The binder covers a patch of a bacterial ACT domain-containing protein where two helices meet neighbouring loops and strands. One helix presents basic side chains, while the other presents glutamine and glutamate before running into a loop with accessible backbone.

Target sequence: MEPIREVYVVLENKPGTAGQMFRVLKKKRISVYAVAMFIDFARLVVSDADKAVAALQEHGYQVESRTVLRVQLVNRAGALMEFTQKLGNAGINIDYLYGSLHEKEKKGTIIVEVDQPELAMKLFENDKLVESKQA

Starting antibody Fv: VH: QVQLVQSGAEVKKPGASVKVSCKAFGYTFTRYSIHWVRQAPGQGLEWVGWIFPGDGDKNYAQKFQGRVTMTRDTSISTAYMELSRLRSDDTAVYYCARPGGQAEGLGIWGQGTMVTVSS VL: DIQMTQSPSSVSASVGDRVTIACRASESIGDDLNWYQQRPGKAPQLLIYAASKLHSGVPSRFSGSGSGTDFTLTINSLQPEDFATYYCQQDDDLPYTFGGGTKLEIK

Here is the predicted structure of the unmutated complex.
Amino acid sequence: MEPIREVYVVLENKPGTAGQMFRVLKKKRISVYAVAMFIDFARLVVSDADKAVAALQEHGYQVESRTVLRVQLVNRAGALMEFTQKLGNAGINIDYLYGSLHEKEKKGTIIVEVDQPELAMKLFENDKLVESKQA
Amino acid sequence: QVQLVQSGAEVKKPGASVKVSCKAFGYTFTRYSIHWVRQAPGQGLEWVGWIFPGDGDKNYAQKFQGRVTMTRDTSISTAYMELSRLRSDDTAVYYCARPGGQAEGLGIWGQGTMVTVSS
Amino acid sequence: DIQMTQSPSSVSASVGDRVTIACRASESIGDDLNWYQQRPGKAPQLLIYAASKLHSGVPSRFSGSGSGTDFTLTINSLQPEDFATYYCQQDDDLPYTFGGGTKLEIK
């Protein structure tokens, strides 16, 4: 698992809002690698977080960024339960988690915000449940 | 009702500074950028820069770098543009403007502030 | 900087006429073009954004078209309140730049 920048965007709850946000990112040639979108905000993992923040602010969005963990998790039954349980047993709180697990792939990518990211990275340093580094 | 209300006209001498205010009403001030645009008498529109009131992030047109400062006071929902070392060709109406919505053009404009620079 | 060239610089027309105003960018800006109307002594008002999208409250007689470098504002069936100056503006890249304006005068 590794630290990565996440962009948080406050959205108006109106038709077309998501498309307008992605149009801003596209025109600045910023790729979106992961997204979680809700009624009044989005969380994004993008190719250039600083550039995304500036572009969105320019266009009237309230935007923040933070460091979260990107995790390559083995794609098998029980893996997500084992991962979250190991964090919980170590006293590490999960604020949120999102991602995708493709049924044809052996690993999936998840994004997780925890209260103790350095401890979480150390906890899984040699754990086969989590791949140590991916591109 | 969403509106931007600017400070009154100013007459300045060359070499002085001017600070124009732009007070926001009817929306959450920290959620939208404020852009500054000027218009010399009988001329077209010229973009000066933007500020994001939520965190104070900003960008200035290169022509104004080193002479313009954009600030805000979120406690009174007010943005400011200060232009220093004024010269006669800075004589213009200065507008503040906000996007009409996220990723839209500038849909909300202040009434403009005339700044006259004369000896 | 991206230069925006408007033509014509002025046009005389009558109420009920159809008027077309052109705007050209010095490099491709996709559809990142806005149109503004400015009446004498007033602040500019947004008409069109993203080349063709009508801003809230703008009459349907206004329309915009184009992409890349060549853009057009069309006013169908002119009304007395339409006699004003029109500006195009790109928001593709900083600094934002405006066309020189097109003054629409009553014939």

HC and LC denote the binder's heavy and light chains, each numbered sequentially rather than by an antibody scheme. All structures and binding changes here are computed, not measured.

In the starting model, HC Ser33 and His35 hydrogen-bond to the backbone of target Glu58, and HC Trp50 and Phe52 lie against target Gln57. LC aspartates form salt bridges with target Arg23, Lys27 and Lys28. Each candidate is built from and compared with the incumbent, the best design so far.

## Candidate 1: HC 101 and 102

The bottom line on HC Gly101→Ser with HC Gln102→Asn is much poorer predicted binding. In the incumbent's CDR-H3, Gly101 grazes target Glu12 and His59, while Gln102 hydrogen-bonds to the backbone of target Val10 and Glu12. Serine could restrict the loop and asparagine shortens the reach, but the candidate yields no reliable pose, and the two effects cannot be separated here.

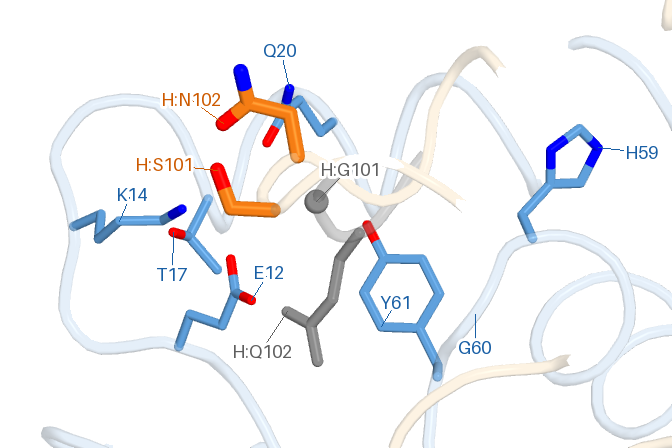
HC Gly101→Ser and Gln102→Asn are overlaid on the earlier pose near target Glu12, His59 and Tyr61, with old side chains gray, new ones orange and target residues blue. Each close-up shows one of several predicted models, with close polar atoms joined by dashes; the text goes by what most predictions agree on, which may be fewer bonds.

## Candidate 2: HC 102 and 106

Our model suggests that HC Gln102→His with HC Leu106→Phe greatly hinders recognition of the target. No dependable complex emerges. A rigid imidazole may fail to reproduce glutamine's bonds to the target backbone. HC Leu106 has no lasting target contact, so any harm from phenylalanine might arise within the antibody.

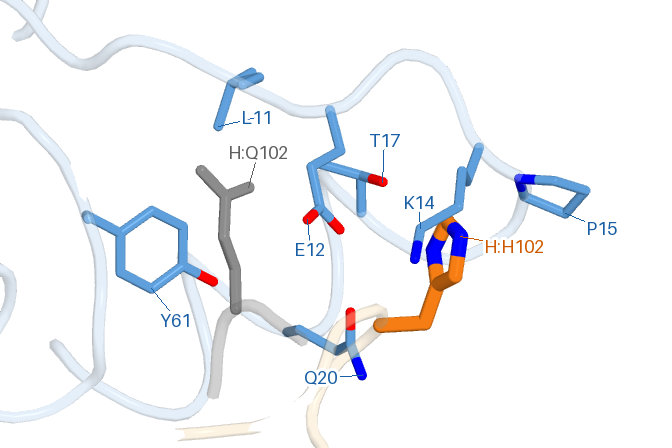
HC Gln102→His is overlaid on the earlier pose near target Leu11, Glu12 and Tyr61.

## Candidate 3: HC 33 and LC 49

Following HC Ser33→Thr and LC Tyr49→Leu, predicted binding is sharply reduced. The binder can no longer be placed with confidence. HC Ser33 bonds to the backbone of target Glu58, where an added methyl group might not fit. The framework residue LC Tyr49 only brushes target Gln20, though it could support nearby loops. The starting design remains the incumbent.

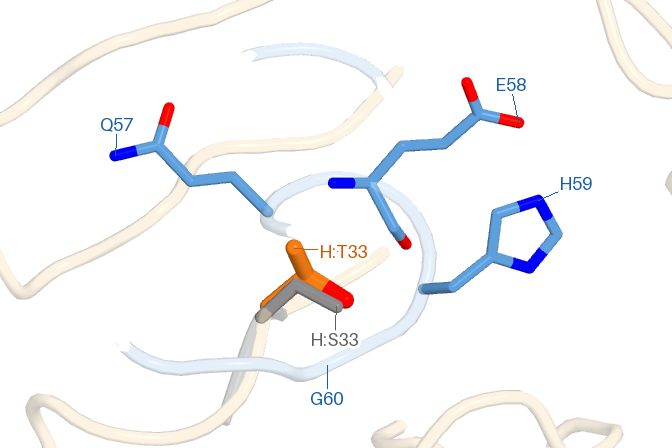
HC Ser33→Thr is overlaid on the earlier pose beside target Gln57, Glu58 and His59.

## Candidate 4: HC 52 and LC 92

Predicted affinity after HC Phe52→Tyr and LC Asp92→Tyr stands above that of the incumbent. In CDR-H2, Phe52 touches target Gln57, Tyr61 and Gln62, and tyrosine retains the Gln57 contact. In CDR-L3, position 92 trades a backbone hydrogen bond to target Lys28 for packing against Lys27, whose long aliphatic stem can suit a ring.

Elsewhere, HC Arg31 gains a hydrogen bond to target Gln62 and HC Pro99 meets target Gly60, while LC Asp91 loses its salt bridge to target Lys27. The benefit may reflect this wider adjustment and cannot be assigned to either tyrosine alone. Both are carried forward.

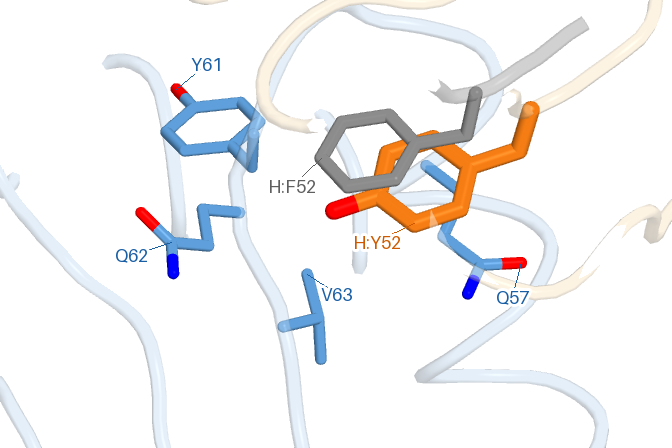
HC Phe52→Tyr is shown with target Gln57, Tyr61, Gln62 and Val63.

## Candidate 5: HC 31 and 50

The substitution set HC Arg31→Tyr and HC Trp50→Lys is predicted to underperform the incumbent by a wide margin. HC Arg31 bonds to target Gln62, and HC Trp50 rests on target Gln57 and Glu58. A flexible, charged lysine probably replaces the broad indole poorly, although a double change with no credible pose leaves the cause uncertain.

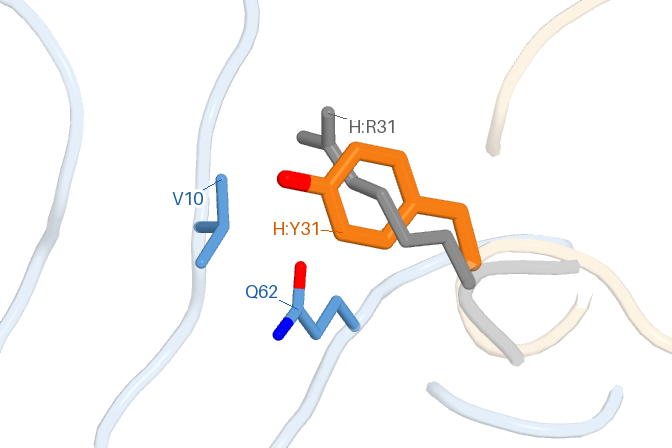
HC Arg31→Tyr is overlaid on the earlier pose near target Val10 and Gln62.

## Candidate 6: LC 91

Following LC Asp91→Ala, the modelled complex is about equally stable. Packing against target His59 disappears, but the hydrogen bond to target Lys27 survives because it uses the binder's backbone. With its salt bridge already absent, the carboxylate appears to add little. The incumbent keeps aspartate.

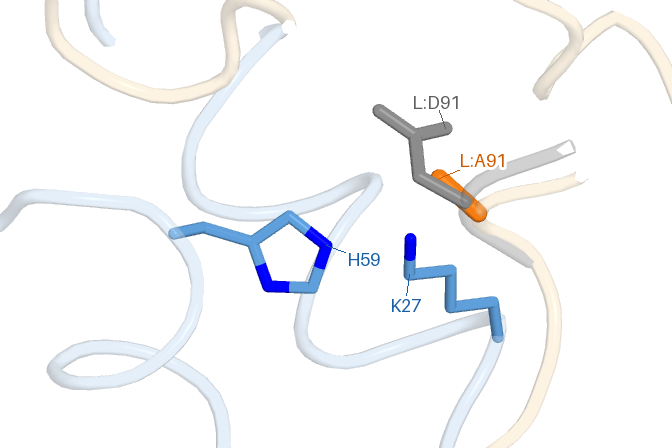
LC Asp91→Ala is shown with target Lys27 and His59.

## Candidate 7: HC 31 and LC 53

The net result of HC Arg31→Tyr with LC Lys53→Gln is improved predicted binding. HC Tyr31 lies against target Gln62 without arginine's hydrogen bond, LC position 53 gives up a glancing contact with target Gln20, and LC Asp93 loses its salt bridge to target Lys28.

These contacts do not explain the gain. Removing positive charge near a partly basic surface is one possibility. Both substitutions are carried forward, and the acceptance of HC Tyr31 points to HC Lys50 as the likelier liability in candidate 5.

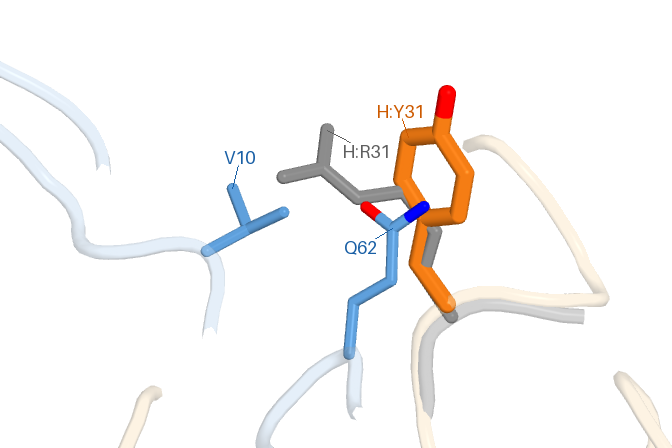
HC Arg31→Tyr is shown with target Val10 and Gln62.

## Candidate 8: HC 31

Our model suggests that HC Tyr31→Asn has little effect on recognition. Asparagine still touches target Gln62 and adds a hydrogen bond to it, perhaps offsetting the loss of the ring's surface. Tyrosine stays.

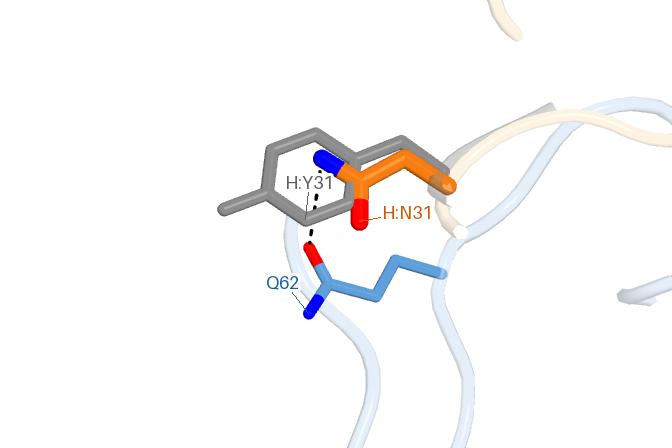
HC Tyr31→Asn is shown beside target Gln62.

## Candidate 9: HC 50 and 52

Following HC Trp50→Tyr and HC Tyr52→Trp, computed binding is greatly reduced. In the incumbent, HC Trp50 spans target Ala54, Gln57 and Glu58, while HC Tyr52 contacts target Gln57 and Gln62 and now hydrogen-bonds to the backbone of Val63. The exchange gives no trustworthy pose. It may leave a gap at position 50 or crowd position 52, where it also removes the hydroxyl.

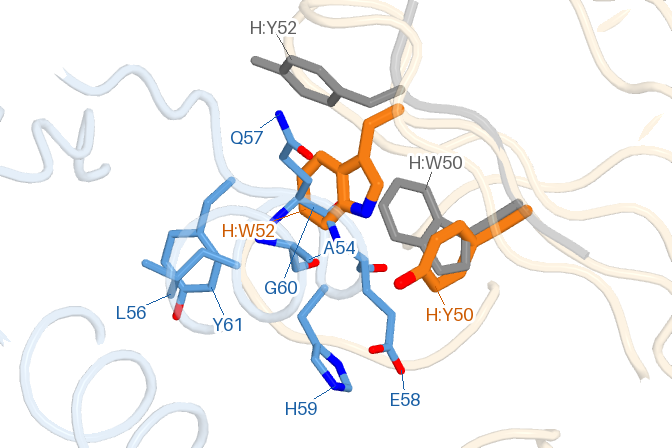
HC Trp50→Tyr and Tyr52→Trp are overlaid on the earlier pose near target Ala54, Gln57, Glu58 and Tyr61.

## Candidate 10: HC 57

Expected affinity after HC Asp57→Asn stands above that of the incumbent. Aspartate merely rests against target Gln57, whereas asparagine hydrogen-bonds to it. The amide is similar in size but uncharged, and it can donate as well as accept a hydrogen bond, which plausibly explains the gain. This substitution joins the incumbent.

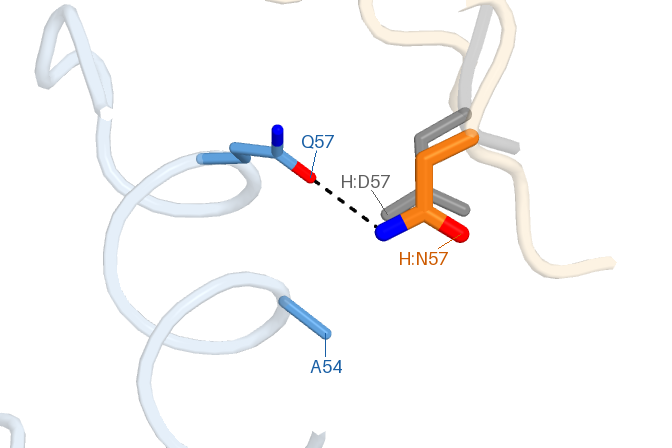
HC Asp57→Asn is shown with target Ala54 and Gln57.

## Candidate 11: HC 31 and LC 31

The pair HC Tyr31→Asn and LC Asp31→Glu roughly matches the incumbent in predicted binding. HC Asn31 again bonds to target Gln62. The longer LC Glu31 keeps its charge but loses the salt bridge to target Arg23. That bridge seems dispensable, perhaps because LC Asp32 also pairs with this arginine. Neither change is retained.

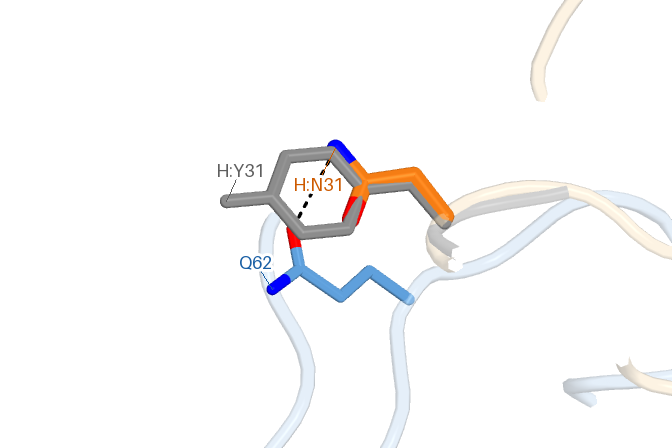
HC Tyr31→Asn is shown next to target Gln62.

## Candidate 12: HC 52

Following HC Tyr52→Leu, the modelled complex is far less stable. Packing on target Gln57 and the bond to the Val63 backbone are lost, and the binder shifts, with leucine meeting target Gly60 and Gln62. HC Tyr31 moves from target Gln62 to Val10 and Glu12, HC Tyr32 leaves target Gly60 to bond with Glu12, and HC Ser33 loses its bond to the target Gln57 backbone. Since phenylalanine supports the starting pose without a hydroxyl, the ring itself probably helps position the heavy chain.

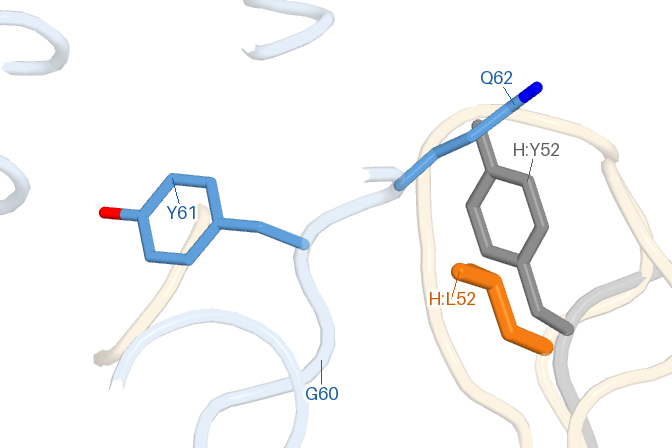
HC Tyr52→Leu is shown near target Gly60, Tyr61 and Gln62, with the old binder overlaid on the new pose.

## Candidate 13: HC 31 and 102

The bottom line on HC Tyr31→Ser with HC Gln102→Asn is essentially unchanged predicted binding. Serine keeps the contact with target Gln62 and adds a hydrogen bond. HC Asn102 still lies against target Glu12 and Tyr61, but bonds to the backbone of Glu12 and Gly60 instead of Val10 and Glu12. HC Glu104 also comes near the like-charged target Glu12.

The incumbent stands. Tolerance of asparagine here suggests that HC Gly101→Ser is the greater problem in candidate 1, although the backgrounds differ.

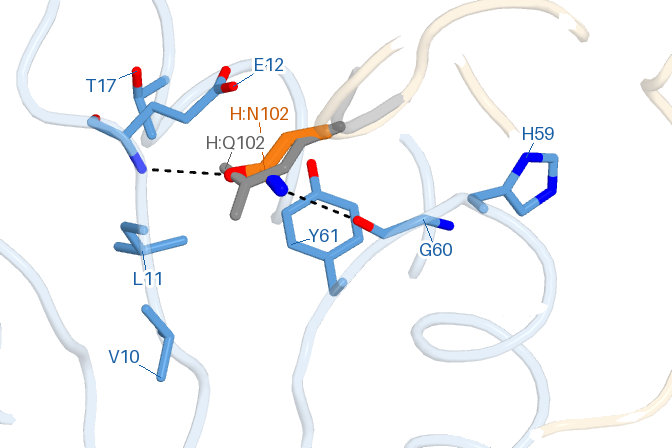
HC Gln102→Asn is shown with target Val10, Glu12, Gly60 and Tyr61.

## Candidate 14: HC 55 and LC 92

Our model suggests that HC Asp55→Leu with LC Tyr92→Arg strongly hinders recognition. Leucine cannot make aspartate's hydrogen bond to target Gln57 and scarcely reaches it. Arginine replaces packing on target Lys27 with a backbone hydrogen bond to Lys28, bringing positive charge toward both lysines. Either change could be responsible, and the restored salt bridge from LC Asp91 to target Lys27 does not compensate.

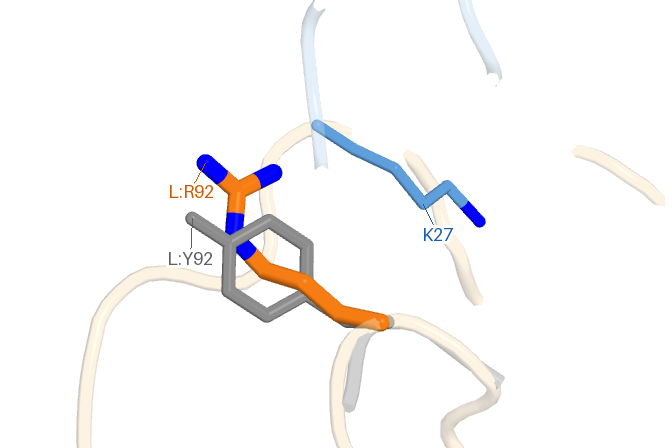
LC Tyr92→Arg is shown beside target Lys27.

## The resulting design

Candidate 10 is the best overall, with much stronger predicted binding than the start. It carries HC Arg31→Tyr, Phe52→Tyr and Asp57→Asn, together with LC Lys53→Gln and Asp92→Tyr.

Final sequence: VH: QVQLVQSGAEVKKPGASVKVSCKAFGYTFTYYSIHWVRQAPGQGLEWVGWIYPGDGNKNYAQKFQGRVTMTRDTSISTAYMELSRLRSDDTAVYYCARPGGQAEGLGIWGQGTMVTVSS VL: DIQMTQSPSSVSASVGDRVTIACRASESIGDDLNWYQQRPGKAPQLLIYAASQLHSGVPSRFSGSGSGTDFTLTINSLQPEDFATYYCQQDYDLPYTFGGGTKLEIK

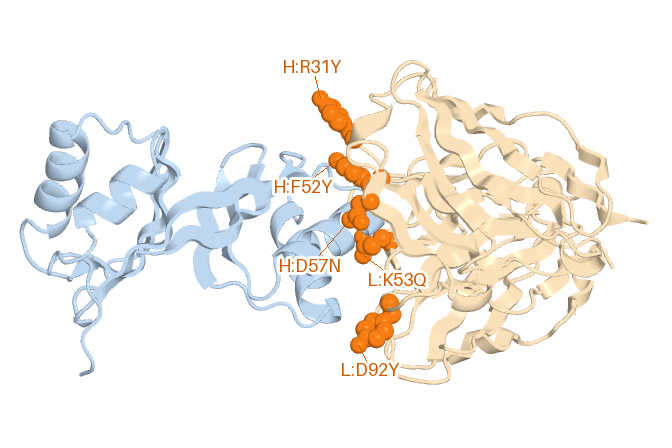
The final complex shows the target in pale blue and the binder in pale orange, with side chains that differ from the start as orange spheres.

The predictions favor a binder that surrounds the target segment from Gln57 to Val63 with rings and hydrogen bonds. HC Trp50 and Tyr52 supply aromatic packing, HC Asp55 and Asn57 offer polar partners for target Gln57, and LC Tyr96 bonds to target Glu58. HC Ser33, His35, Ala103 and an amide side chain at position 102 engage the target backbone. Against target Arg23 and Lys27, the favored design combines acidic LC Asp32 with aromatic LC Tyr92.

There is latitude at HC 31, where tyrosine, asparagine and serine all appear acceptable, and at LC 31 and 91. The clearest substitution to avoid is leucine at HC 52. Paired changes also caution, less directly, against replacing HC Trp50, enlarging HC Ser33 or Gly101, and placing histidine at HC 102, leucine at HC 55 or arginine at LC 92.